# Swapping side chains on a minibinder against a putative restriction endonuclease

The target was a bacterial putative restriction endonuclease domain-containing protein.

Target sequence: MGELLTRRRFTVEEYHRMGETGILPEDNRLELIAGDIVVREPIGVLHAGTVDRLTRLWTSRLGDRAIVRVQNPVQFPREDTELQPDVMLLCPREDFYTTRHPQAADVLLLIEVADTTLRLDRRVKIPLYARVGVREVWLVDLTTERLEVCREPVGDRYGSVRVLTRGERVLPEAFPDLAIDVADLVG

Starting binder: SRLMRFLKIAFKRNIGIILANPAFLDRLILYLDGKASDEEMLEEVKKFKEKHPKEYDEIMKELNQ

This is the structural model for those sequences.
């Protein structure tokens, strides 16, 4: 009776324990979202190539000014959440986060790439990013060829949301010296 | 162990079913923590077999290879 209306939610610690025992599938297409273990959809060739282009863009321009993390974890433990965003620019650390995963305060910019399959998935994550205080999020929407720039998190929303298209330029707030052509992001 | 091998195959083949079963997951976490015995975990495996006999049979076929 007591379990009839109760959903089993996992903490980040429980999620990692399951991973350490080998019980979770090896293909590692899992995320932890507000306590729920979710199986991610695979990415297609356009999505993957876009992530590769972003990786080259940021590594070539930033050097030691940020750690470029690609499809590797960020943790929000109080929200029972661990995600693998497509690209993050992280505060530099000499250990490259080998002693702990990055959390919201470590993230200078978070970039998600959305194709037709993943567009809704990315849309539901933006309120979560705002709630945990990720200061700047870019959504690279490959279906509409638009860049959405989210800034000023307040509660579960971003107070500033700009939509940019080809022919426009954008600057990350953390690196105002680095102007990026939107055409280089959306294809 | 053979029980751990069963559980790994069960997750690989039936992750959606298992993630929808809170009682199974509660017991599994205790088991992985060493706070539930093999016998206590097997109680949930038995319930899984009763509810999902075809899936159980497929797990056992793979386990016995």

All structures and outcomes here were computed by comparing predicted complexes, and none was measured.

## Helices 2 and 3 and the neighbouring helix 1

The binder carrying Ile15Tyr/Asp26Glu was predicted to underperform the starting design, which remained the template (the best design so far). On helix 2, Ile15 had rested against target Pro25 and Val39, whereas tyrosine kept only Val39. On helix 3, Glu26 preserved the salt bridge to target Arg8. The bulky ring may have fitted poorly, though the longer acid could also have contributed.

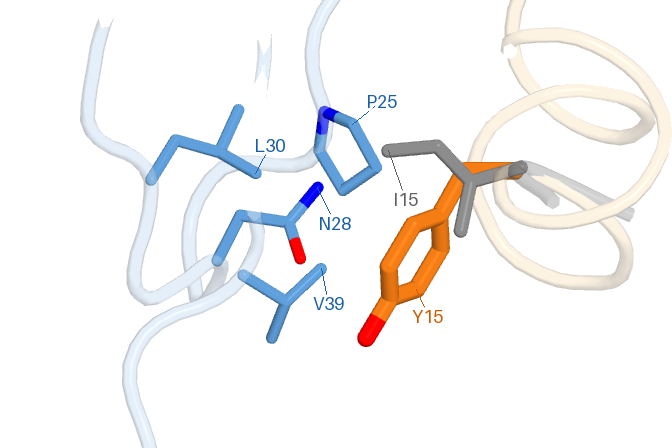
Ile15Tyr, with the old side chain gray, the new one orange, and target Pro25, Asn28, Leu30 and Val39 blue. In every panel, a dashed line is a polar contact in that particular model; the text counts only contacts that most of the models share.

Leu28Pro/Asp33Pro pushed predicted binding sharply downward. Leu28 had grazed target Met18, and Asp33 had formed a salt bridge with target Arg17. The variant could not be placed reliably. Proline lacks the backbone NH that helical hydrogen bonds need, so two of them probably disrupted helix 3.

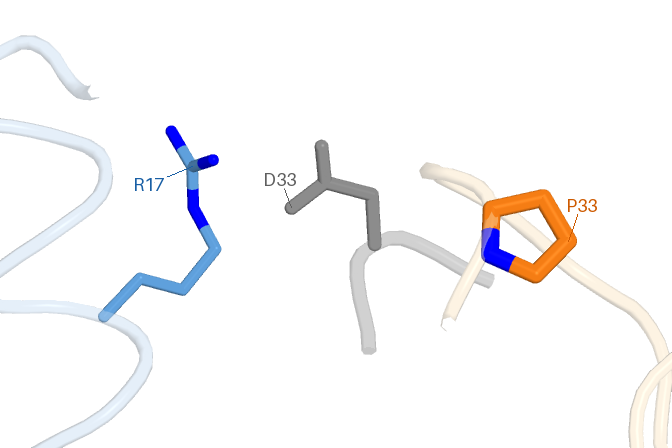
Asp33Pro beside target Arg17, overlaid on the template's pose.

Against the template, Ile29Thr/Leu32Met was modelled to bind more weakly. Ile29 had lain against target Phe10, Glu14 and Met18, while the smaller, polar threonine reached only Arg8. Met32 kept leucine's contact with target Thr21 but lost Met18. Helix 3 apparently covered this largely hydrophobic patch less well, despite new contacts from binder Ile15 and Leu28.

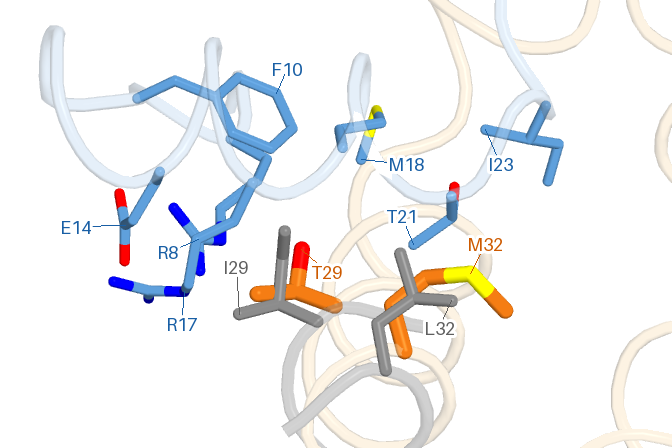
Ile29Thr/Leu32Met with target Arg8, Phe10, Glu14, Met18 and Thr21.

The predicted interaction suffered badly with Leu7Tyr/Lys8Arg/Leu28Ile/Asp33Ser. On helix 1, Leu7 and Lys8 had both touched target Ile23, with Lys8 also reaching Gly22. The swaps enlarged both side chains, put a β-branched residue at position 28 and removed the charge facing target Arg17. No dependable pose emerged to show which mattered.

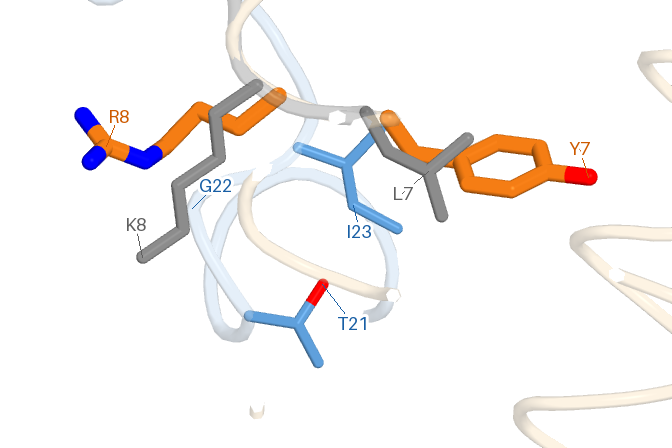
Leu7Tyr/Lys8Arg near target Thr21, Gly22 and Ile23.

Following Leu19Val/Ala23Val, the target was expected to be bound less well. Val19 still met target Ile37, as leucine had, and binder position 23 made no stable contact with either side chain. Valine's shorter reach or lower helix propensity might have been responsible, but the contacts did not explain the drop.

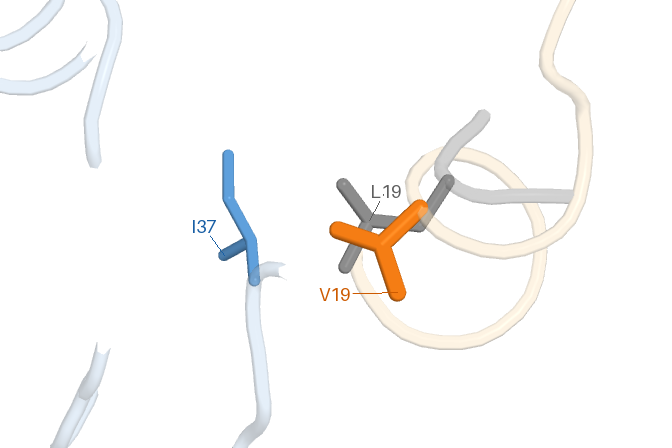
Leu19Val next to target Ile37.

With Leu25Asp/Leu32Phe, the binder fell far short of the template in predicted binding. Leu25 had leaned on target Arg8 and Phe10, and Leu32 on target Met18 and Thr21. The variant found no convincing placement, perhaps because a charge was buried beside Phe10 or because the new ring crowded its site.

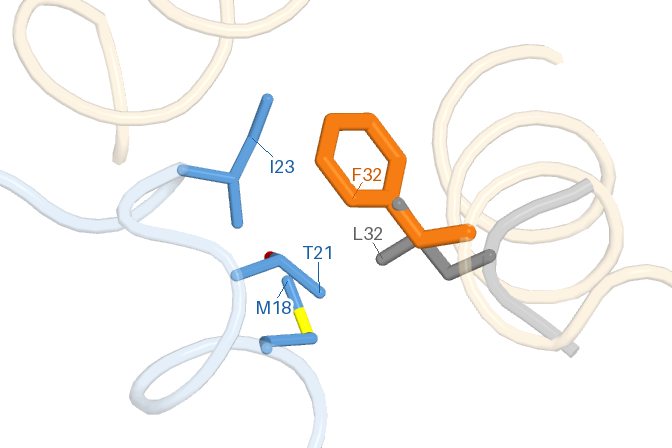
Leu32Phe overlaid on the template's pose, with target Met18, Thr21 and Ile23.

## Around the start of helix 3

Pro22Ala/Leu25Asn moved predicted binding upward and became the template. Pro22 had only brushed target Thr6 and Arg8. Alanine settled against Thr6, Arg7 and Arg8 and made a backbone-to-backbone hydrogen bond with Thr6, while Asn25 kept leucine's contacts with target Arg8 and Phe10. Elsewhere, binder Leu19 gained target Phe10, and binder Leu28 took over from Leu7 against target Ile23. Removing the proline ring plausibly let the backbones approach, although neither swap was tested alone.

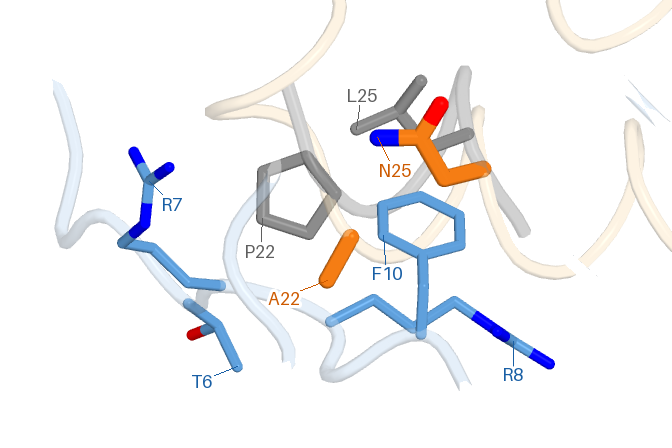
Pro22Ala/Leu25Asn with target Thr6, Arg7, Arg8 and Phe10.

Compared with this new template, Phe11Met/Leu19Val/Ala22Val/Ile29Ala was computed to bind far more weakly. Phe11 had covered target Met18, Ile23 and Leu24, Leu19 had spanned target Phe10 and Ile37, and Ile29 had reached target Arg8, Phe10, Glu14 and Met18. Trimming all three while adding bulk at position 22 probably spoiled the fit, but the pose was too uncertain to confirm that.

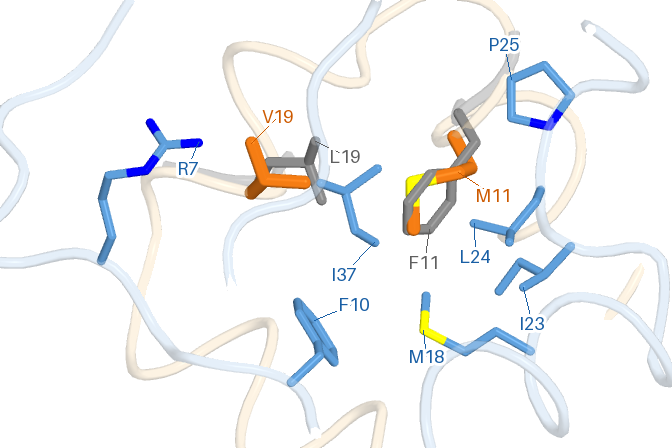
Phe11Met/Leu19Val among target Phe10, Met18, Ile23, Leu24 and Ile37.

The modelled interaction was essentially unaffected by Ala22Asp/Asp33Tyr, so the template stayed. Asp22 gave up the hydrogen bond to target Thr6 but made one to the backbone of Arg8. Tyr33 replaced the salt bridge to target Arg17 with packing, and binder Leu32 gained a backbone hydrogen bond to that arginine. These trades may have cancelled out.

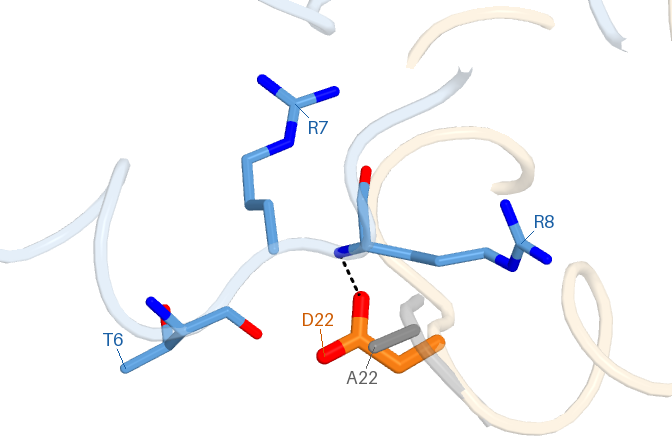
Ala22Asp beside target Thr6, Arg7 and Arg8.

## Helix 2 and its flanking helices

After Leu19Arg/Asp26Glu, the target was predicted to be held much less well. Arg19 kept contact with target Ile37 and hydrogen bonded to its backbone, but it lost Phe10 and brought a positive charge close to target Arg7. Glu26 still paired with target Arg8. Repulsion and lost hydrophobic packing seemed the likeliest causes, so the extra hydrogen bond was a poor guide.

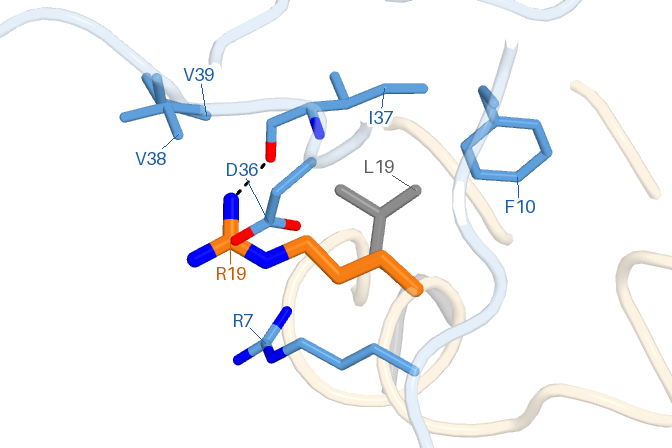
Leu19Arg with target Arg7, Phe10 and Ile37.

The Ala20Thr/Leu32Gln binder greatly underperformed the template in computed binding. Position 20 only skimmed the target before and after. Gln32 kept leucine's contacts with target Met18 and Thr21 and added hydrogen bonds to Arg17 and Thr21, while binder Lys8 lost target Ile23. Those bonds may not have repaid the cost of stripping water from an amide in a greasy site.

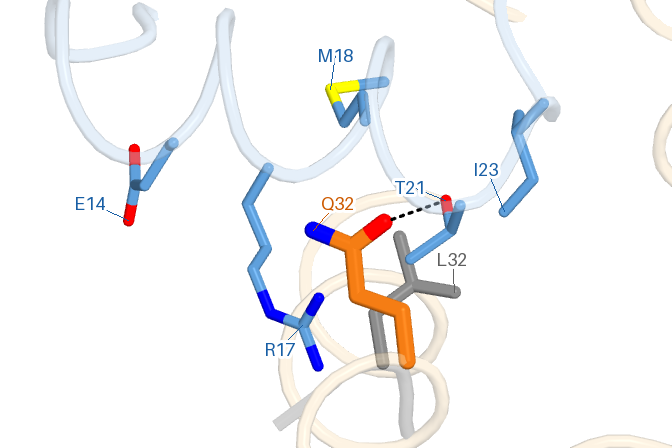
Leu32Gln among target Arg17, Met18, Thr21 and Ile23.

Ile15Phe/Asn25Asp drove predicted binding steeply down. Ile15 had sat against target Pro25 and Val39, and Asn25 against target Arg8 and Phe10, but the variant had no trustworthy pose. Both an aromatic at 15 and an aspartate at 25 had appeared in earlier losses, so either bulk or buried charge could have been the cause.

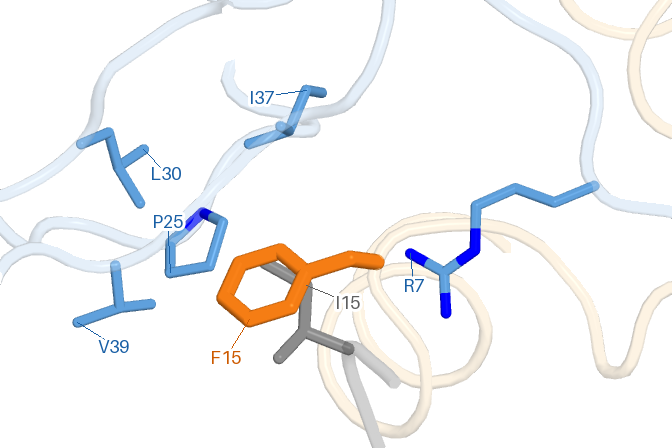
Ile15Phe near target Pro25, Leu30 and Val39.

Next to the template, Phe11Val/Leu28Phe came out far weaker in modelled binding. Phe11 and Leu28 had shared target Ile23, with Phe11 also covering Met18 and Leu24. Shrinking one and enlarging the other may have left both a gap and a clash, though the complex was too uncertain to inspect.

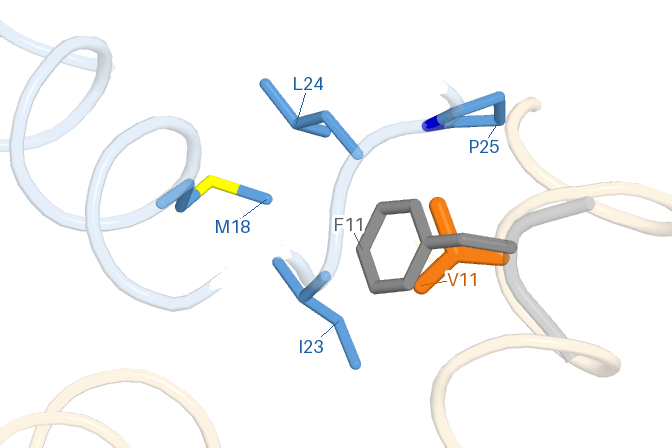
Phe11Val with target Met18, Ile23, Leu24 and Pro25.

## Helix 1, the loop and the face of helix 3

The predicted interaction benefited from Ile9Val/Asn14Phe, and both swaps were carried forward. Neither position 9 in helix 1 nor position 14 in the loop touched the target steadily, before or after. Binder Asp33 regained packing against target Arg17, but that hardly explained the gain. An effect on the binder's own fold was one possibility.

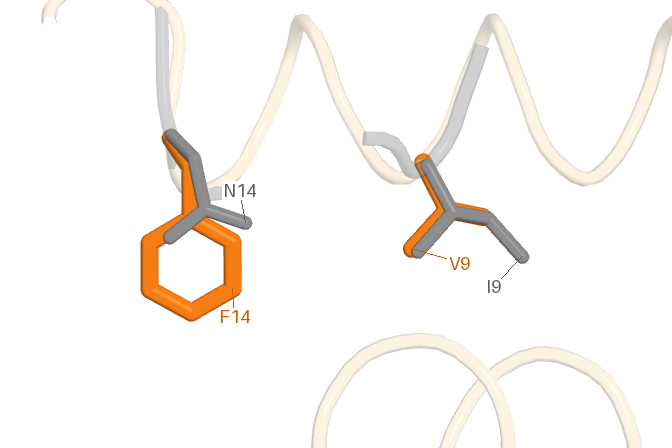
Ile9Val/Asn14Phe, with no target residue near enough to draw.

Following Phe11Tyr/Ile15Leu/Ile18Met/Asp33Ser, the target was expected to be bound better, and this variant became the template. Tyr11 kept target Met18 and Ile23 but lost Leu24. Leu15 kept target Pro25 but lost Leu30 and Val39. The binder's own Met18 made no steady contact, and Ser33 gave up the salt bridge to target Arg17. Meanwhile, binder Leu32 gained target Arg17 and Ile23. Better seating of that leucine may have outweighed the losses, but no single swap could be credited.

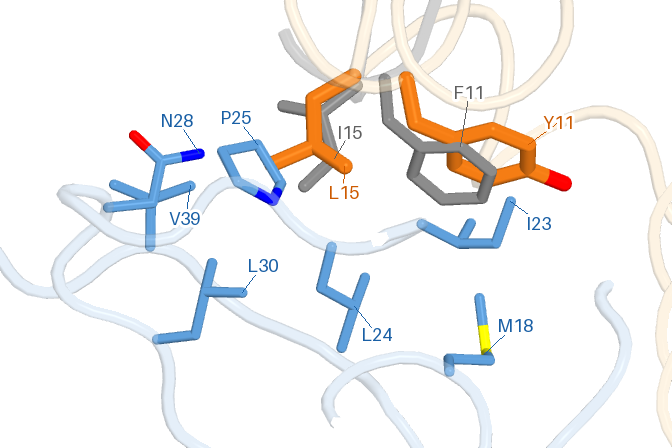
Phe11Tyr/Ile15Leu with target Met18, Ile23, Leu24, Pro25, Leu30 and Val39.

The binder carrying Asn25Asp/Leu32His trailed far behind that template in predicted binding. Asn25 had adjoined target Arg8 and Phe10, and Leu32 had nestled among target Arg17, Met18, Thr21 and Ile23. No reliable pose remained, plausibly because a charge and a polar ring suited these partly hydrophobic sites poorly.

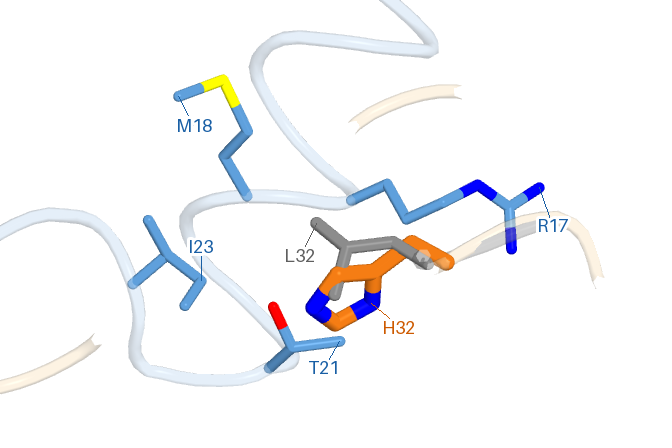
Leu32His overlaid on the template's pose, with target Arg17, Met18, Thr21 and Ile23.

Tyr11Phe/Lys12Leu/Ala22Glu/Asp26Glu sent computed binding a long way down. Phe11 kept target Met18 and Ile23, position 12 still only grazed target Pro25, Glu22 added target Thr6 to alanine's contacts, and Glu26 kept the bridge to target Arg8. Binder Leu28 lost target Ile23, but such modest changes did not account for so large a drop.

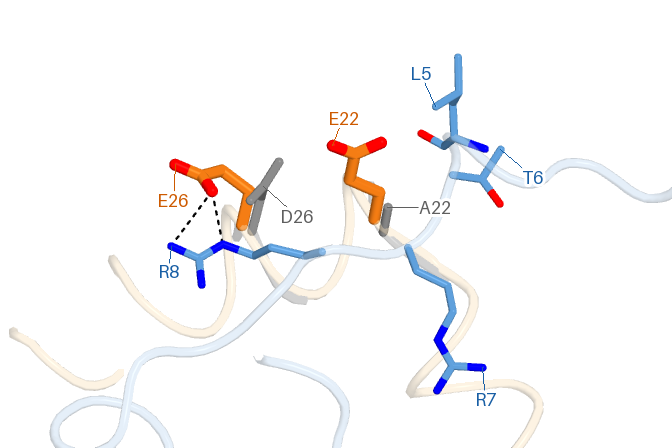
Ala22Glu/Asp26Glu beside target Leu5, Thr6, Arg7 and Arg8.

## The whole interface

The best design carried Ile9Val/Phe11Tyr/Asn14Phe/Ile15Leu/Ile18Met/Pro22Ala/Leu25Asn/Asp33Ser. It had a confidently modelled interface and was predicted to bind far better than the start.

Final binder: SRLMRFLKVAYKRFLGIMLANAAFNDRLILYLSGKASDEEMLEEVKKFKEKHPKEYDEIMKELNQ

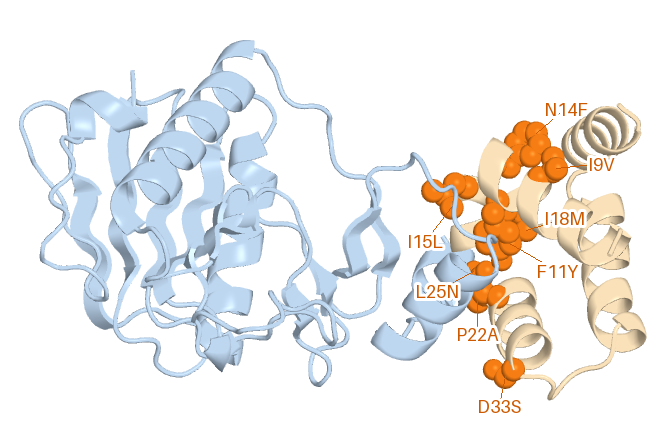
The final complex, with the target pale blue, the binder pale orange and the side chains that differ from the start as orange spheres.

Since every variant combined swaps, the preferences at each position remained inferences. The predictions favored hydrophobic cover for target Phe10, Met18 and Ile23, supplied by binder Leu28, Ile29, Leu32 and an aromatic at 11, with Met4 and Lys8 also against Ile23. On helix 2, they favored an aliphatic residue at 15 against target Pro25 and leucine at 19 against target Ile37. Around target Arg8, they preferred a small Ala22, a neutral Asn25 and a salt-bridging Asp26. The salt bridge from binder position 33 was dispensable.

The swaps to avoid, found only in variants predicted to bind worse, included prolines within helix 3, aromatics at 15, valine or arginine at 19, aspartate at 25, glutamate at 26, smaller side chains at 11 or 29, and every replacement tried for Leu28 or Leu32.